# Antibody variants against a PadR domain protein

The target is the transcription regulator PadR N-terminal domain-containing protein.

Target sequence: MGAKISSDLIRGHTDTIVLAILKEGDSYGYEIYKKIIEKSEGQYELKEATLYSSFRRLEQEGCVTSYWGSETQGGRRKYYSMTASGETLYKRNRDDWEFTKEVIDKLL

Starting antibody Fv, numbered sequentially along each chain: VH: EVQLVQSGAEVKKPGASVKVSCKASGYTFTDLGPHWVRQAPGQGLEWIGGISFLLEETYYRRKFQGRVTMTADTSTSTVYMELSSLRSEDTAVYYCARPLSDDLEHAFILAYWGQGTLVTVSS VL: DVQVTQSPSSLSASVGDRVTITCRSSQSLLKSFGKNTLSWYLHKPGKAPQLLIYDASTRASGVPDRFSGSGSGTDFTLTISSLQPEDFATYYCLQFKNETLTFGQGTKVEIK

The predicted pose of the binder on its target:
Amino acid sequence: MGAKISSDLIRGHTDTIVLAILKEGDSYGYEIYKKIIEKSEGQYELKEATLYSSFRRLEQEGCVTSYWGSETQGGRRKYYSMTASGETLYKRNRDDWEFTKEVIDKLL
Amino acid sequence: EVQLVQSGAEVKKPGASVKVSCKASGYTFTDLGPHWVRQAPGQGLEWIGGISFLLEETYYRRKFQGRVTMTADTSTSTVYMELSSLRSEDTAVYYCARPLSDDLEHAFILAYWGQGTLVTVSS
Amino acid sequence: DVQVTQSPSSLSASVGDRVTITCRSSQSLLKSFGKNTLSWYLHKPGKAPQLLIYDASTRASGVPDRFSGSGSGTDFTLTISSLQPEDFATYYCLQFKNETLTFGQGTKVEIK
Repeated sequence: MGAKISSDLIRGHTDTIVLAILKEGDSYGYEIYKKIIEKSEGQYELKEATLYSSFRRLEQEGCVTSYWGSETQGGRRKYYSMTASGETLYKRNRDDWEFTKEVIDKLL
Repeated sequence: EVQLVQSGAEVKKPGASVKVSCKASGYTFTDLGPHWVRQAPGQGLEWIGGISFLLEETYYRRKFQGRVTMTADTSTSTVYMELSSLRSEDTAVYYCARPLSDDLEHAFILAYWGQGTLVTVSS
Repeated sequence: DVQVTQSPSSLSASVGDRVTITCRSSQSLLKSFGKNTLSWYLHKPGKAPQLLIYDASTRASGVPDRFSGSGSGTDFTLTISSLQPEDFATYYCLQFKNETLTFGQGTKVEIK
């Protein structure tokens, strides 16, 4: 489990990955990071700036909304919630990925 | 090279506030939020909290919740930790520290440290 | 809350000695992909703390190879294979869990 996914291969998928996490429930930045690490078995390293840029794009496009959570663990967390538009984008991007995989598999 | 340079020693009375500064250089300031750690005389190290500027999140040890505020001035690459309602047990050397890298895996690994700021709280 | 206990609280040693310091956490620090969220620091009076080891066993850049870390889950060890004059200091483990950092109480290594 030492292999890391190529940045070239993962480019453009961060928004869809974030939406996939939020489809399971509202979450905040560091928690979304933890879930990505767990689900990818550590094979996708994630910088703060990458995650921030994804949240900014998704919020600007109306695909997520944000709110402040309860401070039960000490400190303040910004939670994200997927909107109906976010659900639509997720489904489209999942379909596009499946089509892309199918086409590329024919070419390899 | 990464450098963290802190403000000078402070003497305060109980009930006052103190604001310690930490000026950063040698990296992209807005990519990495600092942590604050203190050591009271004769005691071990104690983590106070940390901040992520980009994620807009703070992480405080619960005993400091409500008394600590962290702010930044990006134009001077300086972060501030303010501790209010000071008590004599808040007498300590306060350190700022930076994460090992901008990878989120490294956000709680304290690789680079300021020189420390002595805060003395006495009547 | 996670408790972290170091042992011993202090020790006396001579240059050249092998030194072993242990750190025990009340909860497992093991992450889902086999890494442990435990680091080791060195602290001398009047100086800033210095990172030695992270992820239980990974030596930080510039740290001499006489320093090594081991352990997993709840039990961790820092070993100094041959103590040097500059190694007389207080050593701290630092655990990370539930977005909270907790230091051990420290182990003071003194010259004999």

Every structure and outcome here is a computed prediction, not a measurement.

## Heavy Leu55→Gln

Q: What does glutamine do at this CDR-H2 position?

A: Leu55→Gln is far inferior to the start by the score. The leucine nestles against target Gly29, Glu48, Leu51 and Phe55, whereas the variant cannot be placed reliably on the target. A polar amide probably suits this largely greasy patch poorly, and leucine stays.

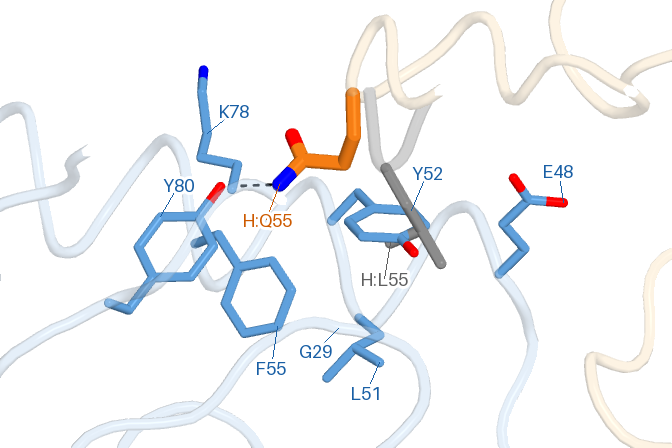
Heavy Leu55→Gln, with the old side chain gray, the new one orange and target residues including Glu48, Leu51 and Phe55 blue. These views use one predicted model apiece and draw its polar contacts as dashes; only those that persist from model to model count as bonds in the text.

## Heavy Ser52→Met

Q: How does methionine compare with a small serine in CDR-H2?

A: By the score, Ser52→Met is superior and becomes the running best. Serine hydrogen-bonds to target Glu48, while methionine lies against both Glu48 and Tyr30. The backbones of heavy Leu54 and Leu55 now bond to target Glu48, and Leu55 also reaches target Tyr52. These gains seem to outweigh some lost light-chain packing.

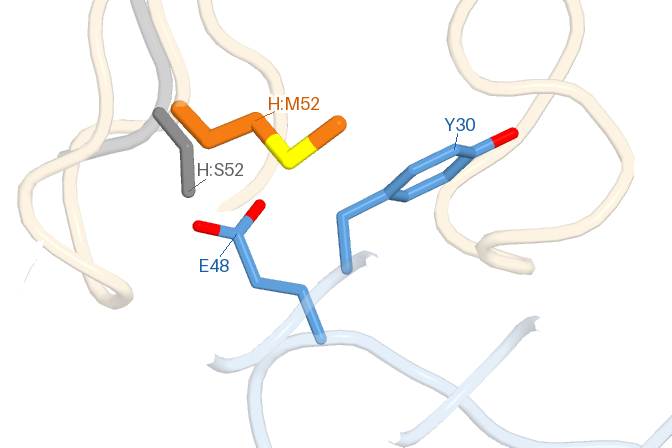
Heavy Ser52→Met beside target Tyr30 and Glu48.

## Heavy Leu54→Pro

Q: What happens when proline enters the same loop?

A: Leu54→Pro is far inferior to the running best by the score. Proline still touches target Glu48 and Tyr52, but loses leucine's contact with target Ala49 and its backbone hydrogen bond to Glu48. Proline has no backbone NH to donate, which is the likely problem.

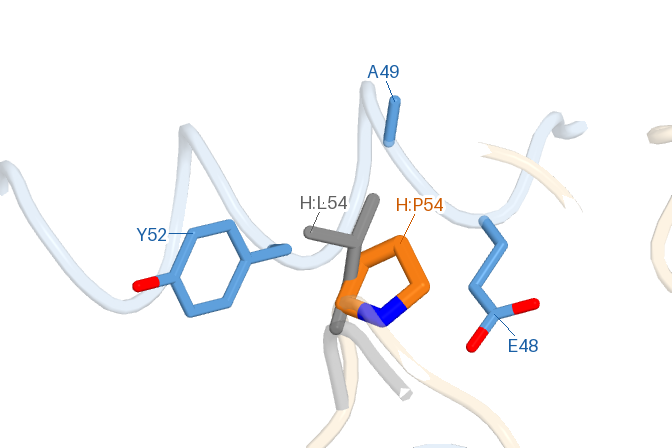
Heavy Leu54→Pro with target Glu48, Ala49 and Tyr52.

## Heavy Leu104→Tyr

Q: How does tyrosine fare in place of this CDR-H3 leucine?

A: The score rates Leu104→Tyr as far inferior. Leucine sits among target Tyr30, Tyr33, Leu46, Lys47 and Glu48, bonding backbone to backbone with Leu46. Tyrosine keeps only Tyr30, Tyr33 and Glu48, and the backbone bonds from heavy Leu54 and Leu55 to target Glu48 also disappear. The larger ring may unseat both loops.

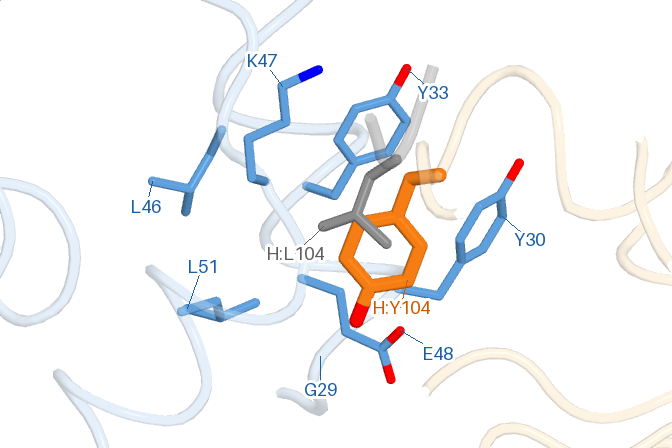
Heavy Leu104→Tyr among target Tyr30, Tyr33, Leu46, Lys47 and Glu48.

## Light Phe33→Tyr

Q: What does an added hydroxyl do for this CDR-L1 ring?

A: Phe33→Tyr is superior by the score and is carried forward with heavy Met52. Phenylalanine has no consistent contact at this stage, but tyrosine rests on target Ile37, Glu38, Glu41 and Gly42, where a helix gives way to a loop. A ring with a polar tip plausibly suits this partly greasy, partly acidic surface, although no new hydrogen bond appears.

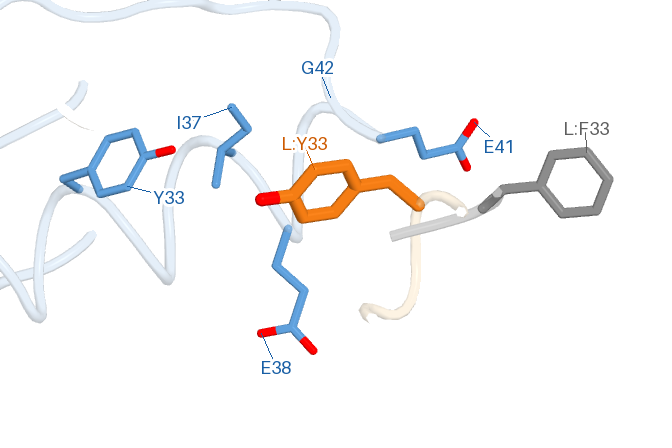
Light Phe33→Tyr near target Ile37, Glu38, Glu41 and Gly42.

## Heavy Met52→Asp

Q: How does position 52 respond to a short acid?

A: Met52→Asp proves far inferior by the score. Methionine leans on target Tyr30 and Glu48, but with aspartate no dependable model of the complex emerges. The replacement probably sacrifices that packing while bringing a negative charge close to the target's glutamate.

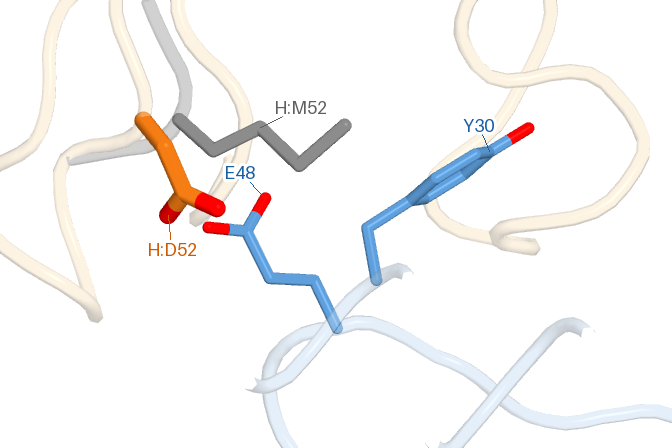
Heavy Met52→Asp, overlaid on the earlier design's pose, with target Tyr30 and Glu48.

## Heavy Phe108→Tyr

Q: What about a hydroxyl on this CDR-H3 ring?

A: Phe108→Tyr is about level with the running best by the score, so phenylalanine stays. The ring loses its steady contact with target Tyr30. Meanwhile, light Phe96 meets that tyrosine and heavy Gln65 hydrogen-bonds to the backbone of target Gly74, which may compensate.

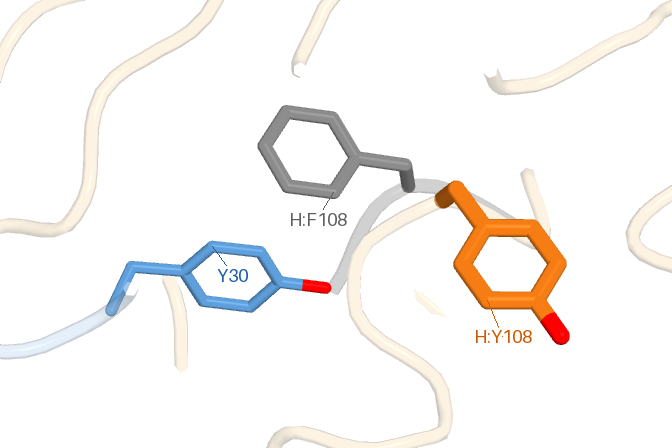
Heavy Phe108→Tyr next to target Tyr30.

## Heavy Glu57→Trp

Q: What follows when this CDR-H2 glutamate becomes tryptophan?

A: Glu57→Trp is inferior by the score. Glutamate lies against target Tyr28 and Arg77 and hydrogen-bonds to the backbone of target Gly29 and Tyr30. Tryptophan retains only the Arg77 contact, and neighboring heavy Thr58 and Tyr59 lose part of their hold on the target strand carrying Arg76 and Arg77. The bulky indole apparently cannot stand in for a hydrogen-bond acceptor.

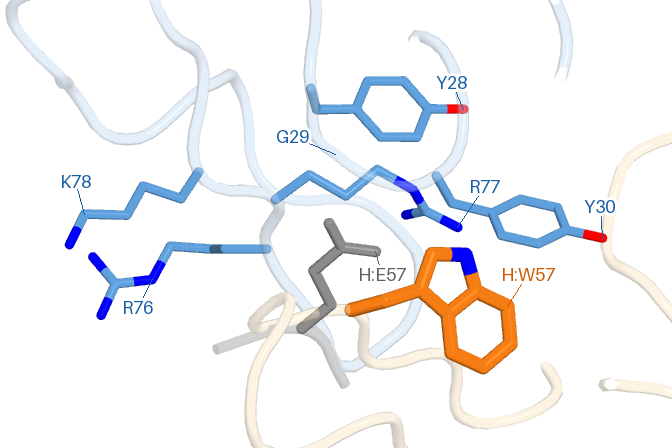
Heavy Glu57→Trp with target Tyr28, Gly29, Tyr30 and Arg77.

## Heavy Met52→His

Q: Where does histidine rank at position 52?

A: By the score, Met52→His is far inferior. Histidine keeps methionine's contact with target Tyr30 but not with Glu48, and heavy Leu55 no longer reaches target Tyr52. A rigid, polar ring seems to fill this space less well than a flexible, nonpolar chain.

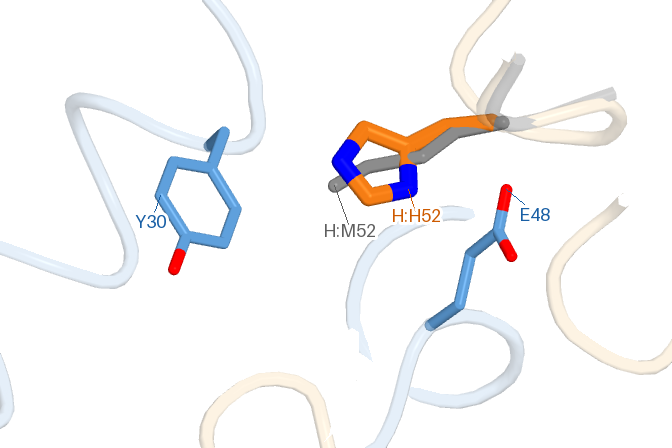
Heavy Met52→His beside target Tyr30 and Glu48.

## Heavy Phe53→Leu

Q: What is the effect of exchanging this CDR-H2 ring for leucine?

A: Phe53→Leu leaves the score essentially unchanged and is not kept. Both residues merely graze target Glu48, so the interface probably depends little on the choice between them.

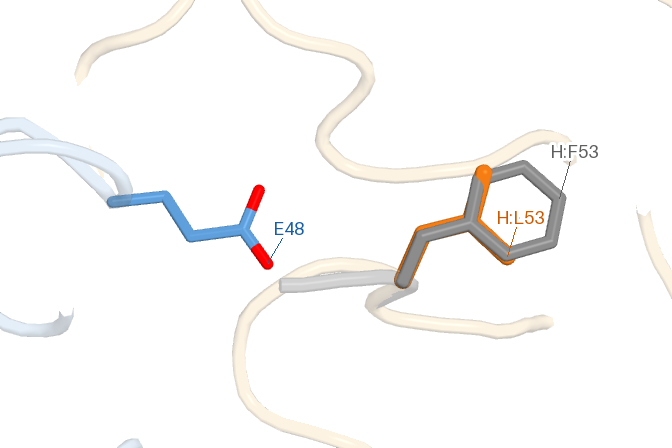
Heavy Phe53→Leu near target Glu48.

## Heavy Glu57→Arg

Q: What does reversing the charge at position 57 do?

A: Glu57→Arg comes out far inferior by the score. The variant's placement is too uncertain to assign contacts. Arginine presumably cannot accept the hydrogen bonds that glutamate takes from the backbone of target Gly29 and Tyr30, and it may also be repelled by target Arg77.

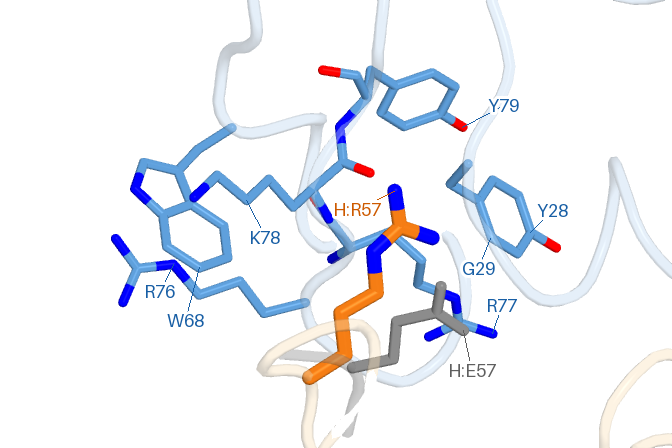
Heavy Glu57→Arg, overlaid on the earlier design's pose, with target Tyr28, Gly29, Arg76, Arg77 and Lys78.

## Heavy Glu56→Tyr

Q: How does tyrosine compare with the neighboring glutamate?

A: Glu56→Tyr is on a par with the running best by the score, and glutamate remains. Both side chains rest against target Trp68 and Lys78, but only glutamate forms a salt bridge with the lysine. Heavy Gln65 also loses its packing against target Gly74. The charge pair looks dispensable as long as position 56 still covers this surface.

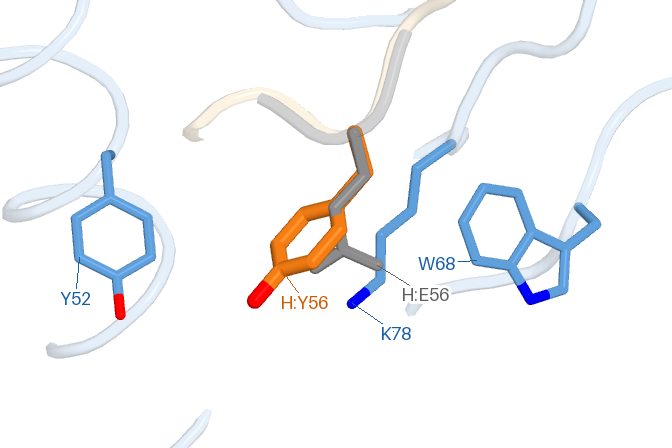
Heavy Glu56→Tyr with target Tyr52, Trp68 and Lys78.

## Heavy Asp103→Tyr

Q: What happens when tyrosine replaces an acid in CDR-H3?

A: The score ranks Asp103→Tyr as superior, and it joins the running best. Aspartate sits near the like charge of target Glu45, whereas tyrosine lies along target Glu45, Leu46 and Lys47. Light Lys35 gains a salt bridge to that glutamate, though heavy Leu104 loses its packing against target Leu46. Relieved repulsion and added contact probably both contribute.

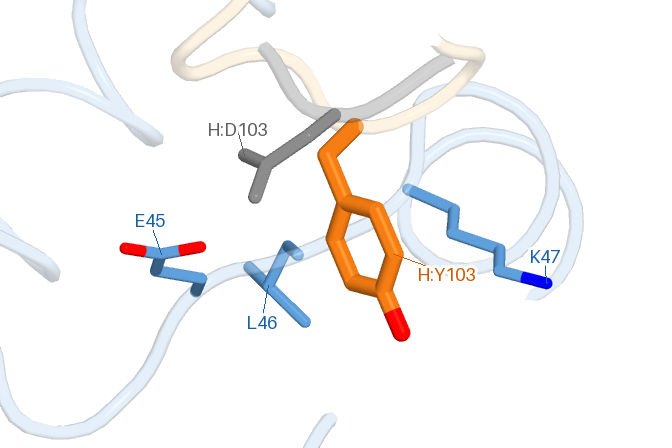
Heavy Asp103→Tyr alongside target Glu45, Leu46 and Lys47.

## Light Glu99→Asn

Q: How does a neutral amide fare at this CDR-L3 position?

A: Glu99→Asn roughly ties by the score and is not adopted. Glutamate touches target Tyr30 and forms a salt bridge with target Lys34, while asparagine hydrogen-bonds to target Tyr28 and Lys34. Heavy Tyr59 and light Phe96 move into contact with target Tyr30, and heavy Thr58 loses a bond to target Arg77. The exchanges appear to balance.

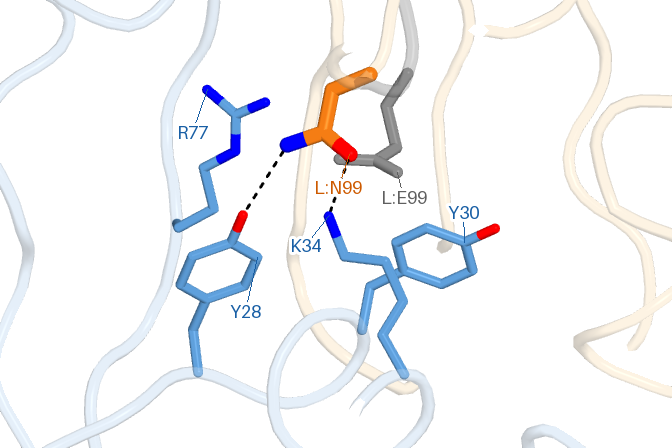
Light Glu99→Asn with target Tyr28, Tyr30, Lys34 and Arg77.

## Heavy Leu54→Trp

Q: What does a large aromatic do at position 54?

A: By the score, Leu54→Trp is comparable to the running best, which keeps its leucine. Tryptophan preserves the packing against target Glu48, Ala49 and Tyr52 and the backbone bond to Glu48. Heavy Phe53 adds its own backbone bond to that glutamate, with no evident benefit.

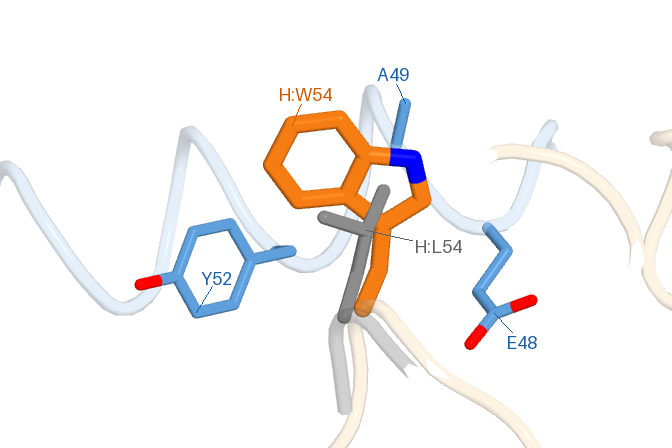
Heavy Leu54→Trp beside target Glu48, Ala49 and Tyr52.

## Heavy Leu54→Arg

Q: How does the same position respond to a positive charge?

A: Leu54→Arg is about even by the score, so leucine again stays. Arginine loses target Ala49 but keeps the contacts with target Glu48 and Tyr52, including the backbone bond. Proline also loses Ala49, so its poor result more likely reflects the missing NH or a constrained backbone.

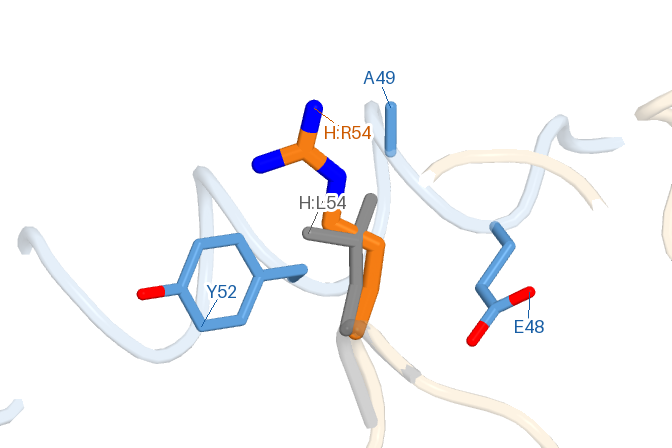
Heavy Leu54→Arg near target Glu48, Ala49 and Tyr52.

## Heavy Ser52→Met/Asp103→Tyr with light Phe33→Tyr

The overall best design carries these three replacements. It is far superior to the start by the score, and its interface is predicted with confidence.

Final sequence: VH: EVQLVQSGAEVKKPGASVKVSCKASGYTFTDLGPHWVRQAPGQGLEWIGGIMFLLEETYYRRKFQGRVTMTADTSTSTVYMELSSLRSEDTAVYYCARPLSDYLEHAFILAYWGQGTLVTVSS VL: DVQVTQSPSSLSASVGDRVTITCRSSQSLLKSYGKNTLSWYLHKPGKAPQLLIYDASTRASGVPDRFSGSGSGTDFTLTISSLQPEDFATYYCLQFKNETLTFGQGTKVEIK

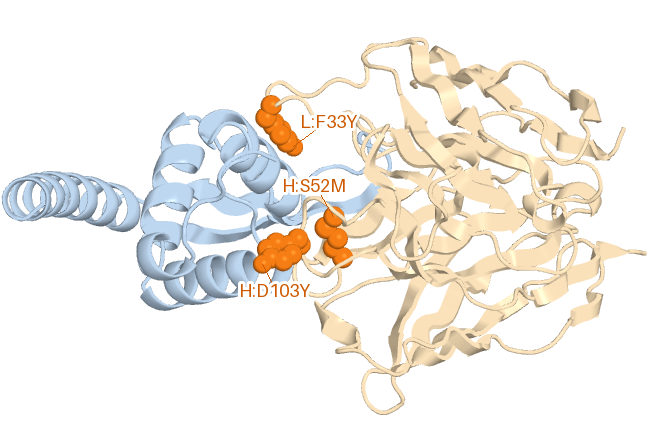
The whole final complex, with the target pale blue, the binder pale orange, and heavy Met52, heavy Tyr103 and light Tyr33 as orange spheres.

## What this target wants from a binder

The predictions favor an interface carried by CDR-H2 and CDR-H3 around target Tyr30 and Glu48. Among the residues tried, they prefer flexible, nonpolar methionine at heavy 52, leucines at heavy 55 and 104, and glutamate at heavy 57 to accept hydrogen bonds from the target backbone. Heavy 54 tolerates quite different side chains, apparently provided its backbone can still bond to target Glu48.

Toward the edge, tyrosines at heavy 103 and light 33 suit the acidic stretch from target Glu38 to Glu45. Heavy 53, 56 and 108 and light 99 each accept the one alternative tried, and the salt bridges from heavy 56 and light 99 seem individually replaceable.

For predicted binding, the choices to avoid all lie on the heavy chain: aspartate or histidine at 52, proline at 54, polar glutamine at 55, tryptophan or arginine at 57, and bulky tyrosine at 104.